How does a binder grip a surface made largely of greasy, flexible side chains, with only scattered charges and exposed backbone groups to fix its position? That is the chemical problem posed by this methionine-rich site on HapK, a REDY-like protein from Pontixanthobacter. All structures and outcomes here are model predictions, and none comes from an experiment.

The target sequence, possibly one domain of the protein, is: MAALIIKYQLADGVTRDQFEDWVKTKDQPAMRSLSRVESFETYRVSGLLIGEGQPSVAYVEMFDIPDLDGFTGEDMPGELVQGVMGEFMGLVKDPEFLIAEKV

The starting design, an 89-residue minibinder, is: SKEEEEEQERLVRELKELIEEMKELMEEYPGNKLVVYQIKFLLYFGEFLLEEIEEAEREGMTRAERRKFINQLRYFIRQMIKLIEALEQ

The two are predicted to dock like this:
Amino acid sequence: MAALIIKYQLADGVTRDQFEDWVKTKDQPAMRSLSRVESFETYRVSGLLIGEGQPSVAYVEMFDIPDLDGFTGEDMPGELVQGVMGEFMGLVKDPEFLIAEKV
Amino acid sequence: SKEEEEEQERLVRELKELIEEMKELMEEYPGNKLVVYQIKFLLYFGEFLLEEIEEAEREGMTRAERRKFINQLRYFIRQMIKLIEALEQ
């Protein structure tokens, strides 16, 4: 079972309220409308459970995408995903995109 | 500024070159699904960024947009170079 995990900070000048409003009104509705996306959740990182200092990322989001071949071949090049990705890349800094398997 | 315009033009040329290199690399690893996913991701969003830049230039690019595009160009260039280096090990 494939998952897409994205970890990131917010771009300079982007507030948590601004970003989270976009997540709720644009990102989640759009991504959740795709039949290949079985679930999509965005987590604001509150802090380190163990250790000193600040967390390395501000947010983590997780997609459950069992058909990753179909998603990468058909959804990613589509206008909906391209448009949302373009907005996302303007709101975040240093994103790391991870492909994972549920064990 | 003129310096930012020149920097963007340099980065656009570099990204275009890397996109072509990525297309060639994908054909060398057709059975490696992870590599194919990584390359497709970078290609689709790198090419989309170039389209956005071209449209913004036609409509009159603001200074804020130019800075945003420069940062995004640097991001994708960095990720493409990292993947190439990882595959050449």

The binder meets the target with its second and third helices. Each step makes substitutions in the reference, the best design so far.

Problem: Does the F45Q variant show enhanced predicted affinity over the starting design?

Solution: No, it is diminished. In helix 2, F45 rests against the target's M76, V81, Q82 and M85. Glutamine gains a hydrogen bond to Q82 but otherwise touches only M85, probably a poor exchange in such a greasy patch. F45 stays.

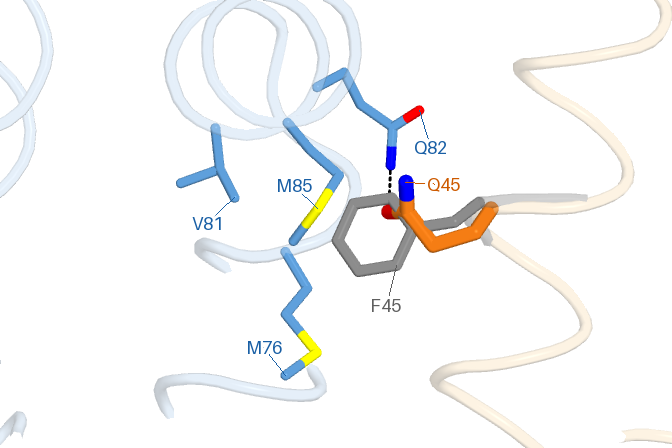
F45Q beside target M76, V81, Q82 and M85, with the old side chain gray, the new one orange and target residues blue. These views use one predicted model apiece and draw its polar contacts as dashes; the text counts only contacts that most of the models share.

Problem: Comment on whether K33Y with F41W favours or disfavours binding.

Solution: The pair is predicted to disfavour it strongly. In the reference, K33 forms a salt bridge with target D69, and F41 lies against target M76, M85 and F97. The variant cannot be placed reliably. Lost charge, added bulk or both could be responsible, and neither substitution is kept.

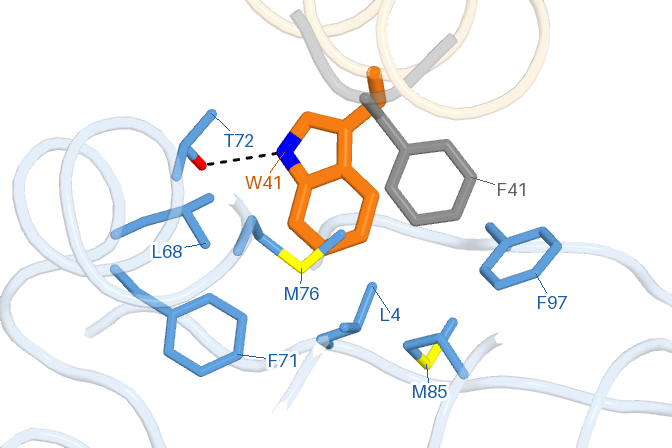
F41W among target residues including M76, M85 and F97.

Problem: Evaluate how I39A with Y75W affects this binder.

Solution: It probably matches the reference. Position 39 makes no lasting target contact with either side chain. In helix 3, tryptophan preserves Y75's contacts with target M89 and P95, including the hydrogen bond to the P95 backbone, and also reaches F97. Binder F76 loses M89, however, which may offset the gain. The reference is unchanged.

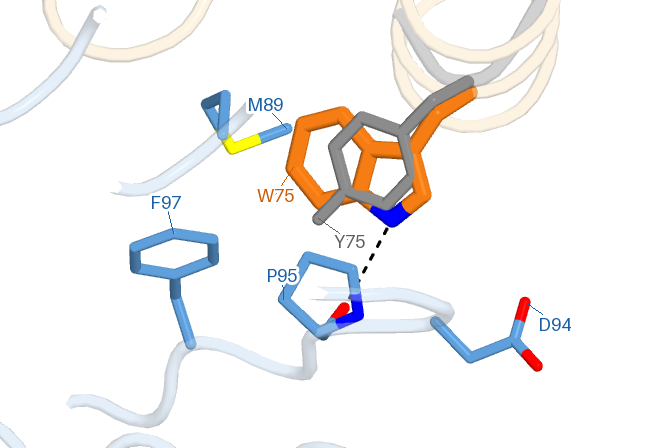
Y75W with target M89, D94, P95 and F97.

Problem: Would you expect Y37F to destabilise the complex?

Solution: Yes, the predicted destabilisation is large. Y37, in helix 2, lies against target L68, D69, T72 and I99 and hydrogen-bonds to D69. Phenylalanine lacks only the hydroxyl, yet the modelled placement becomes uncertain. That polar group may help to orient the helix, and Y37 stays.

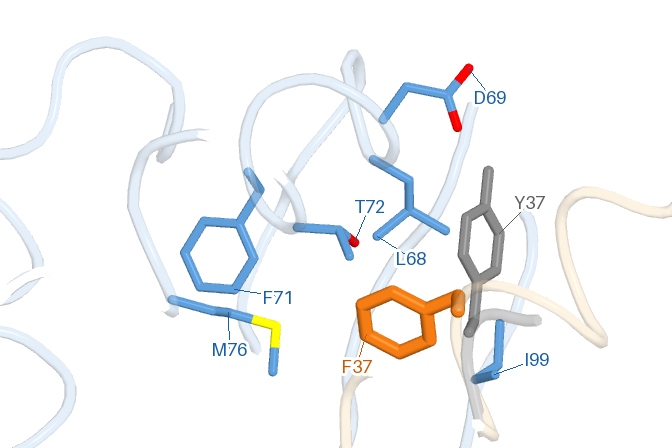
Y37F near target L68, D69, T72 and I99.

Problem: Does K68S enhance predicted affinity?

Solution: Yes, greatly. In helix 3, K68 leans on target G90, whereas serine only grazes it, and binder Q72 loses its hydrogen bond to the target's M89 backbone. These losses do not explain the gain, though a small side chain may let the helix settle more comfortably. K68S enters the reference.

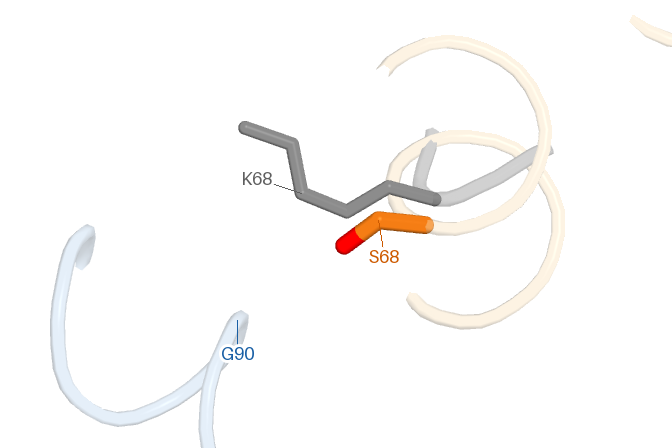
K68S opposite target G90.

Problem: Comment on whether N71R favours or disfavours binding.

Solution: It is predicted to favour binding. N71, in helix 3, has no persistent partner, but arginine reaches out to hydrogen-bond with the backbone of target M89, G90 and V92. Here a target helix ends in a loop, where free carbonyls would suit arginine's positively charged donor group. Binder F48 also gains contact with target G86. N71R is carried forward.

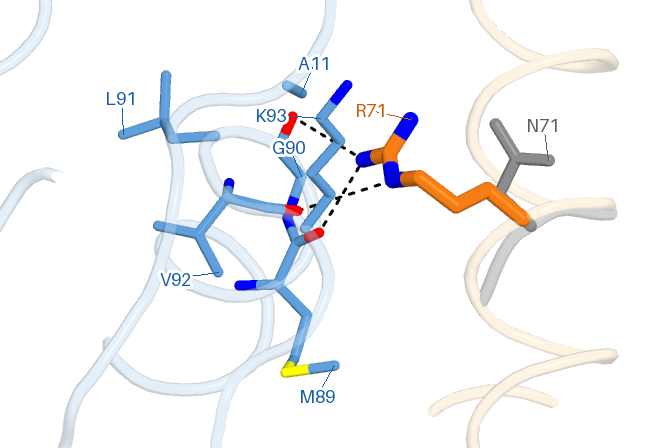
N71R beside target M89, G90, V92 and K93.

Problem: Evaluate how F45W affects this binder.

Solution: It probably underperforms the reference. Tryptophan keeps target M76 and M85 but loses V81 and Q82, although binder R71 now touches target K93. The larger ring seems to fit this patch less well, so F45 remains.

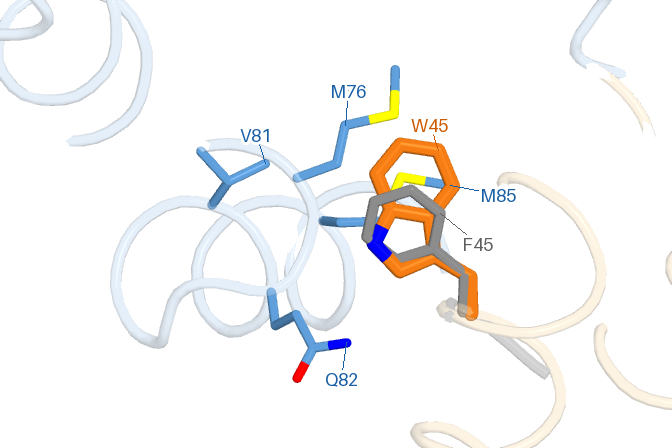
F45W with target M76, V81, Q82 and M85.

Problem: Would you expect E52N with Y75I to destabilise the complex?

Solution: Yes, it is likely destabilised a great deal. E52, in helix 2, only brushes target G86, and asparagine has no regular contact. Isoleucine at 75 still touches target M89 and P95 but cannot hydrogen-bond to the P95 backbone, and binder K40 loses target T72. The missing bond is a plausible cause, though the pair cannot be separated. Both are discarded.

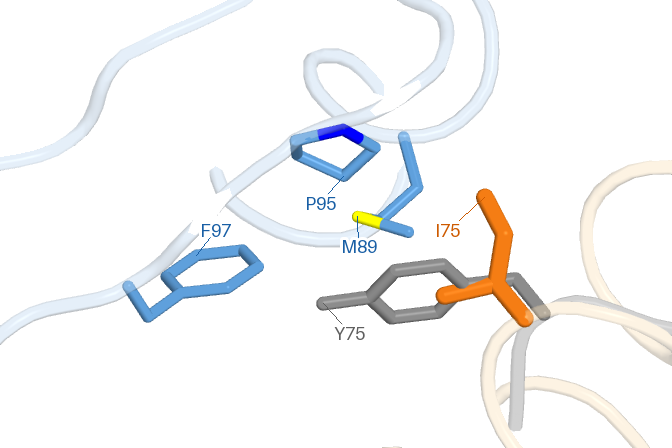
Y75I near target M89, P95 and F97.

Problem: Does F41L with R78Y enhance predicted affinity?

Solution: No, it is greatly diminished. Leucine holds target M76 but loses M85 and F97, while tyrosine gives up the faint contact of R78, in helix 3, with target D94. Binder K40 and F45 also lose target T72 and V81, respectively. An underfilled hydrophobic centre is a reasonable suspect, but R78Y may share the blame. Neither is kept.

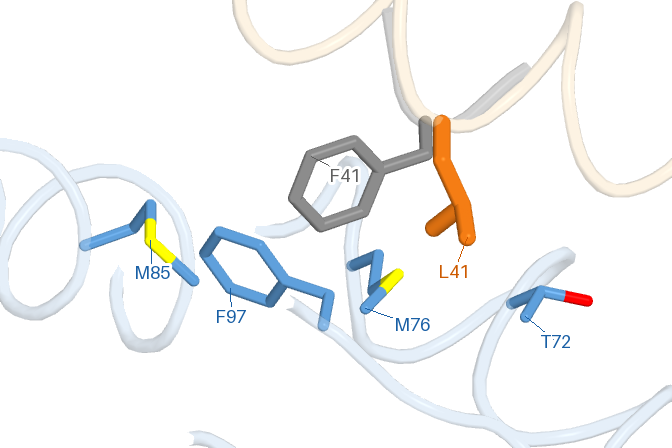
F41L with target T72, M76, M85 and F97.

Problem: Comment on whether K40R with Y75W favours or disfavours binding.

Solution: The pair is predicted to favour it. K40, in helix 2, simply touches target T72. Arginine forms a salt bridge with D69, hydrogen-bonds to the D69 backbone and to T72, and lies along T72 and G73. W75 again adds target F97 while keeping its bond to P95. Elsewhere, binder R71 gains target K93, Y37 loses its hydrogen bond to the D69 side chain, and F76 loosens from M89.

Because Y75W brings no gain alongside I39A, the arginine's polar network is a tempting explanation, but neither substitution is tested alone. Both join the reference.

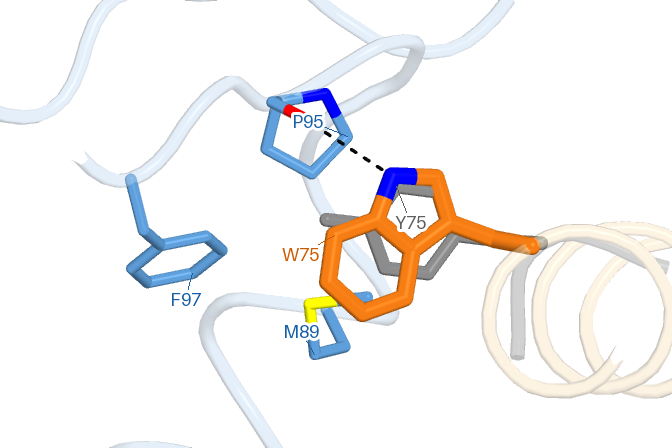
Y75W against target M89, P95 and F97.

Problem: Evaluate how Y44M affects this binder.

Solution: It probably underperforms the reference. Y44, in helix 2, covers target M76 and P77, and its backbone hydrogen-bonds to target Q82. Methionine keeps the nonpolar contacts but loses that bond, perhaps through a small shift of the helix. Y44 stays.

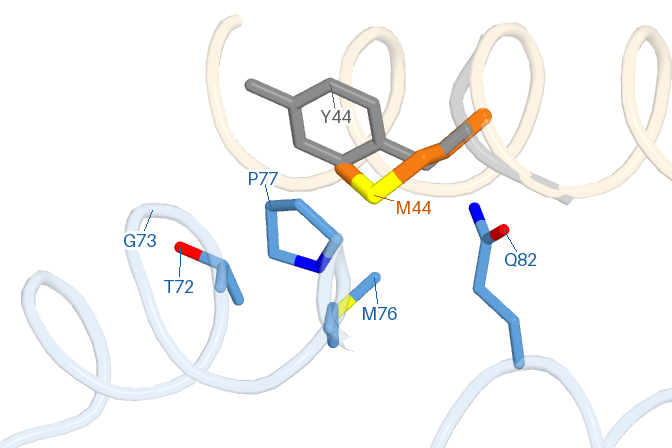
Y44M beside target M76, P77 and Q82.

Problem: Would you expect F41Y to destabilise the complex?

Solution: Yes, it is likely destabilised. Tyrosine retains target M76 and F97 but loses M85, and the bond from binder Y44's backbone to target Q82 disappears. A hydroxyl with no partner may be hard to accommodate in these hydrophobic surroundings. F41 is retained.

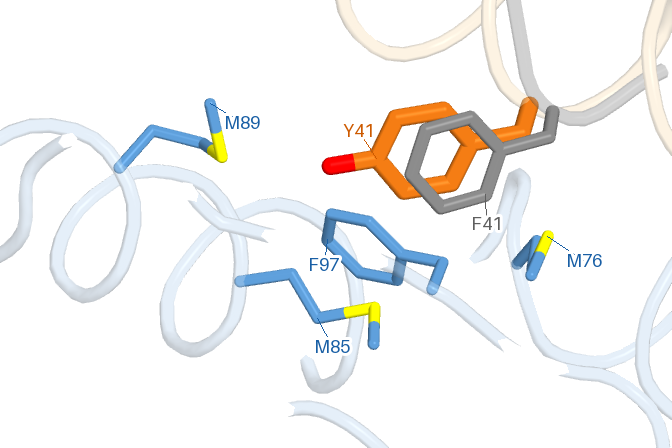
F41Y among target M76, M85, M89 and F97.

Problem: Does E52L enhance predicted affinity?

Solution: No, it is comparable. Glutamate and leucine both just skim target G86, so swapping charge for grease at this edge seems to matter little. The reference keeps E52.

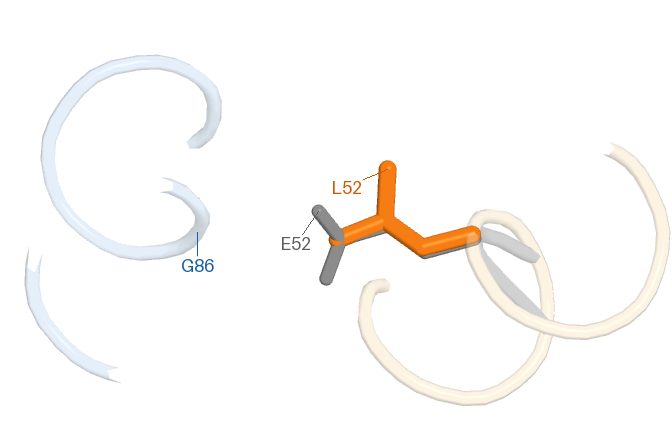
E52L near target G86.

Problem: Comment on whether F45L favours or disfavours binding.

Solution: It is predicted to disfavour binding. Like tryptophan, leucine touches target M76 and M85 but misses V81 and Q82. Binder F76 regains target M89, while Y37 loses target T72. Being hydrophobic is apparently not enough without phenylalanine's shape, and F45 stays.

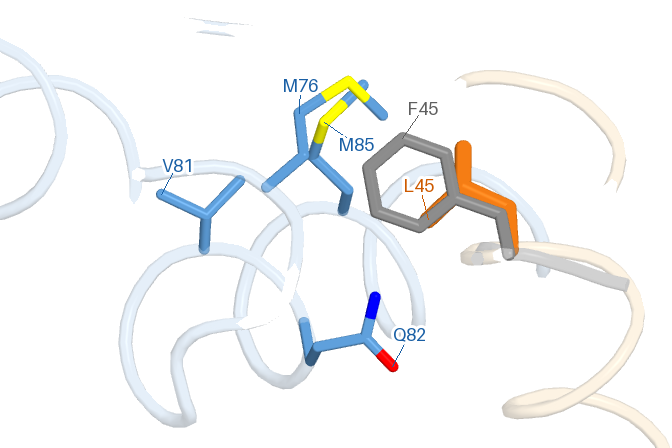
F45L with target M76, V81, Q82 and M85.

Problem: Evaluate how F41W alone affects this binder.

Solution: It probably underperforms the reference. Tryptophan touches the same target residues, M76, M85 and F97, so the contacts give no explanation, although crowding is possible. The loss is milder than with K33Y included, hinting that K33 matters, but the reference has changed since that step. F41 remains.

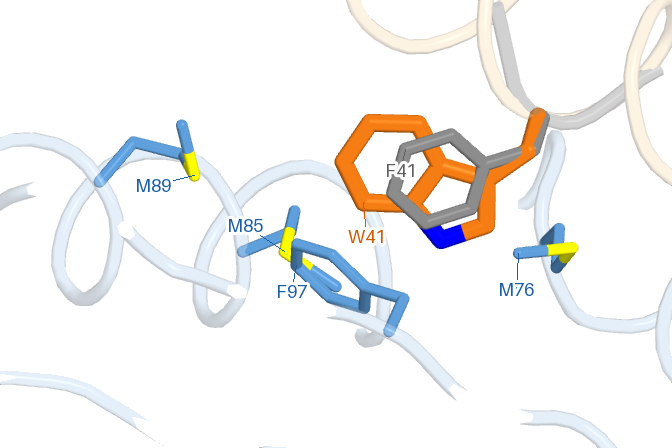
F41W against target M76, M85, M89 and F97.

Problem: Would you expect Y44A to destabilise the complex?

Solution: No, stability likely stays about the same. Alanine loses target P77 but keeps M76 and the backbone hydrogen bond to Q82. Set beside Y44M, this suggests that preserving the bond, or the helix position behind it, matters more than the ring. With no gain, Y44 stays.

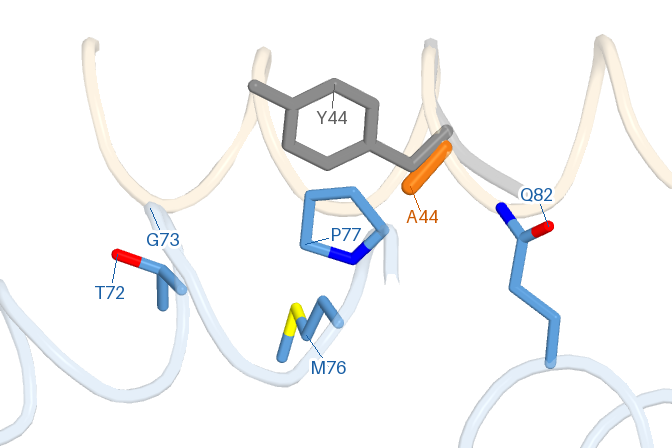
Y44A near target M76, P77 and Q82.

Problem: Does S68Y enhance predicted affinity?

Solution: No, it is greatly diminished. Where serine hardly meets target G90, tyrosine presses on it and hydrogen-bonds to the G86 backbone. However, binder F48 loses G86, and R71 loses its bonds to the backbone of target M89 and G90. Bulk here seems to displace more useful interactions, consistent with serine outperforming lysine. S68 is kept.

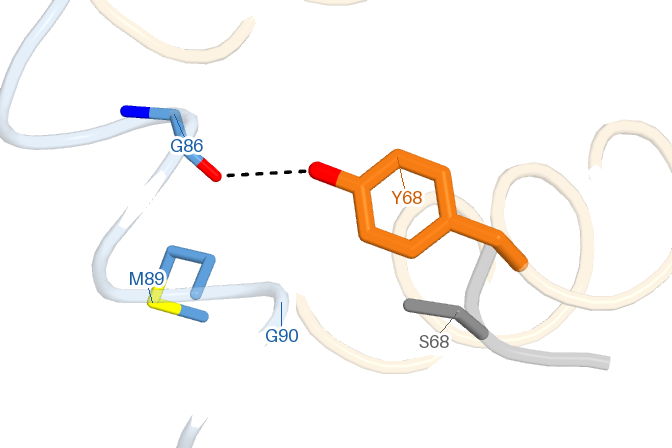
S68Y beside target G86, M89 and G90.

Problem: Comment on whether F45Y with F76I favours or disfavours binding.

Solution: The pair is predicted to disfavour it. Tyrosine keeps target M85 and reaches M89, but abandons M76, V81 and Q82. In helix 3, isoleucine loses F76's slight contact with target M89. The result fits the other replacements of F45, though F76I may contribute. Neither is adopted.

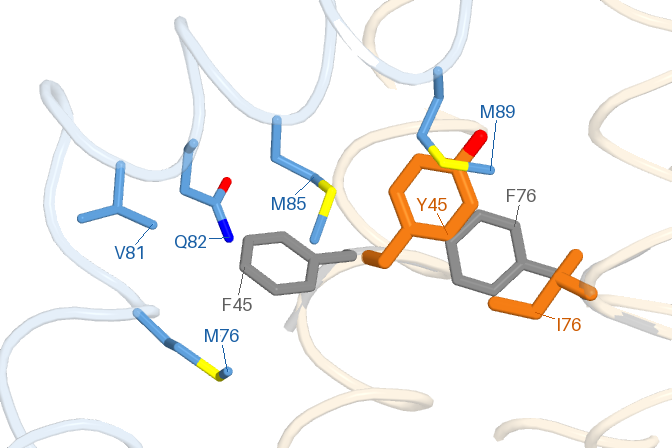
F45Y and F76I with target M76, V81, Q82, M85 and M89.

The best design overall carries K40R, K68S, N71R and Y75W. It is predicted to bind far better than the starting design, and its interface is modelled with confidence.

Its sequence is: SKEEEEEQERLVRELKELIEEMKELMEEYPGNKLVVYQIRFLLYFGEFLLEEIEEAEREGMTRAERRSFIRQLRWFIRQMIKLIEALEQ

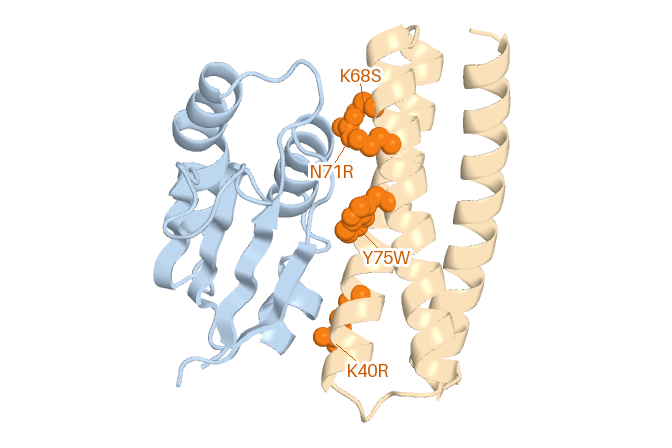
The whole final complex, with the target pale blue, the binder pale orange and side chains that differ from the start as orange spheres.

What, then, does this target want from a binder? The predictions favour phenylalanines at binder positions 41 and 45, covering the hydrophobic centre around target M76, V81, M85 and F97. Smaller, larger and more polar replacements all fare worse. On one flank, they favour tyrosine at 37, with K33 and R40 supplying positive charge to target D69, though those charges are changed only in paired substitutions.

On the other flank, the predictions favour arginine at 71 to engage the target backbone from M89 to V92, and a small residue at 68 to leave it room. Position 75 appears to suit an aromatic hydrogen-bond donor, tyrosine or tryptophan, facing target P95. Position 52 accepts leucine, and 44 accepts alanine but not methionine. The predictions argue against removing the Y37 hydroxyl, adding bulk at 68, and trading well-fitted hydrophobic contact for an isolated hydrogen bond.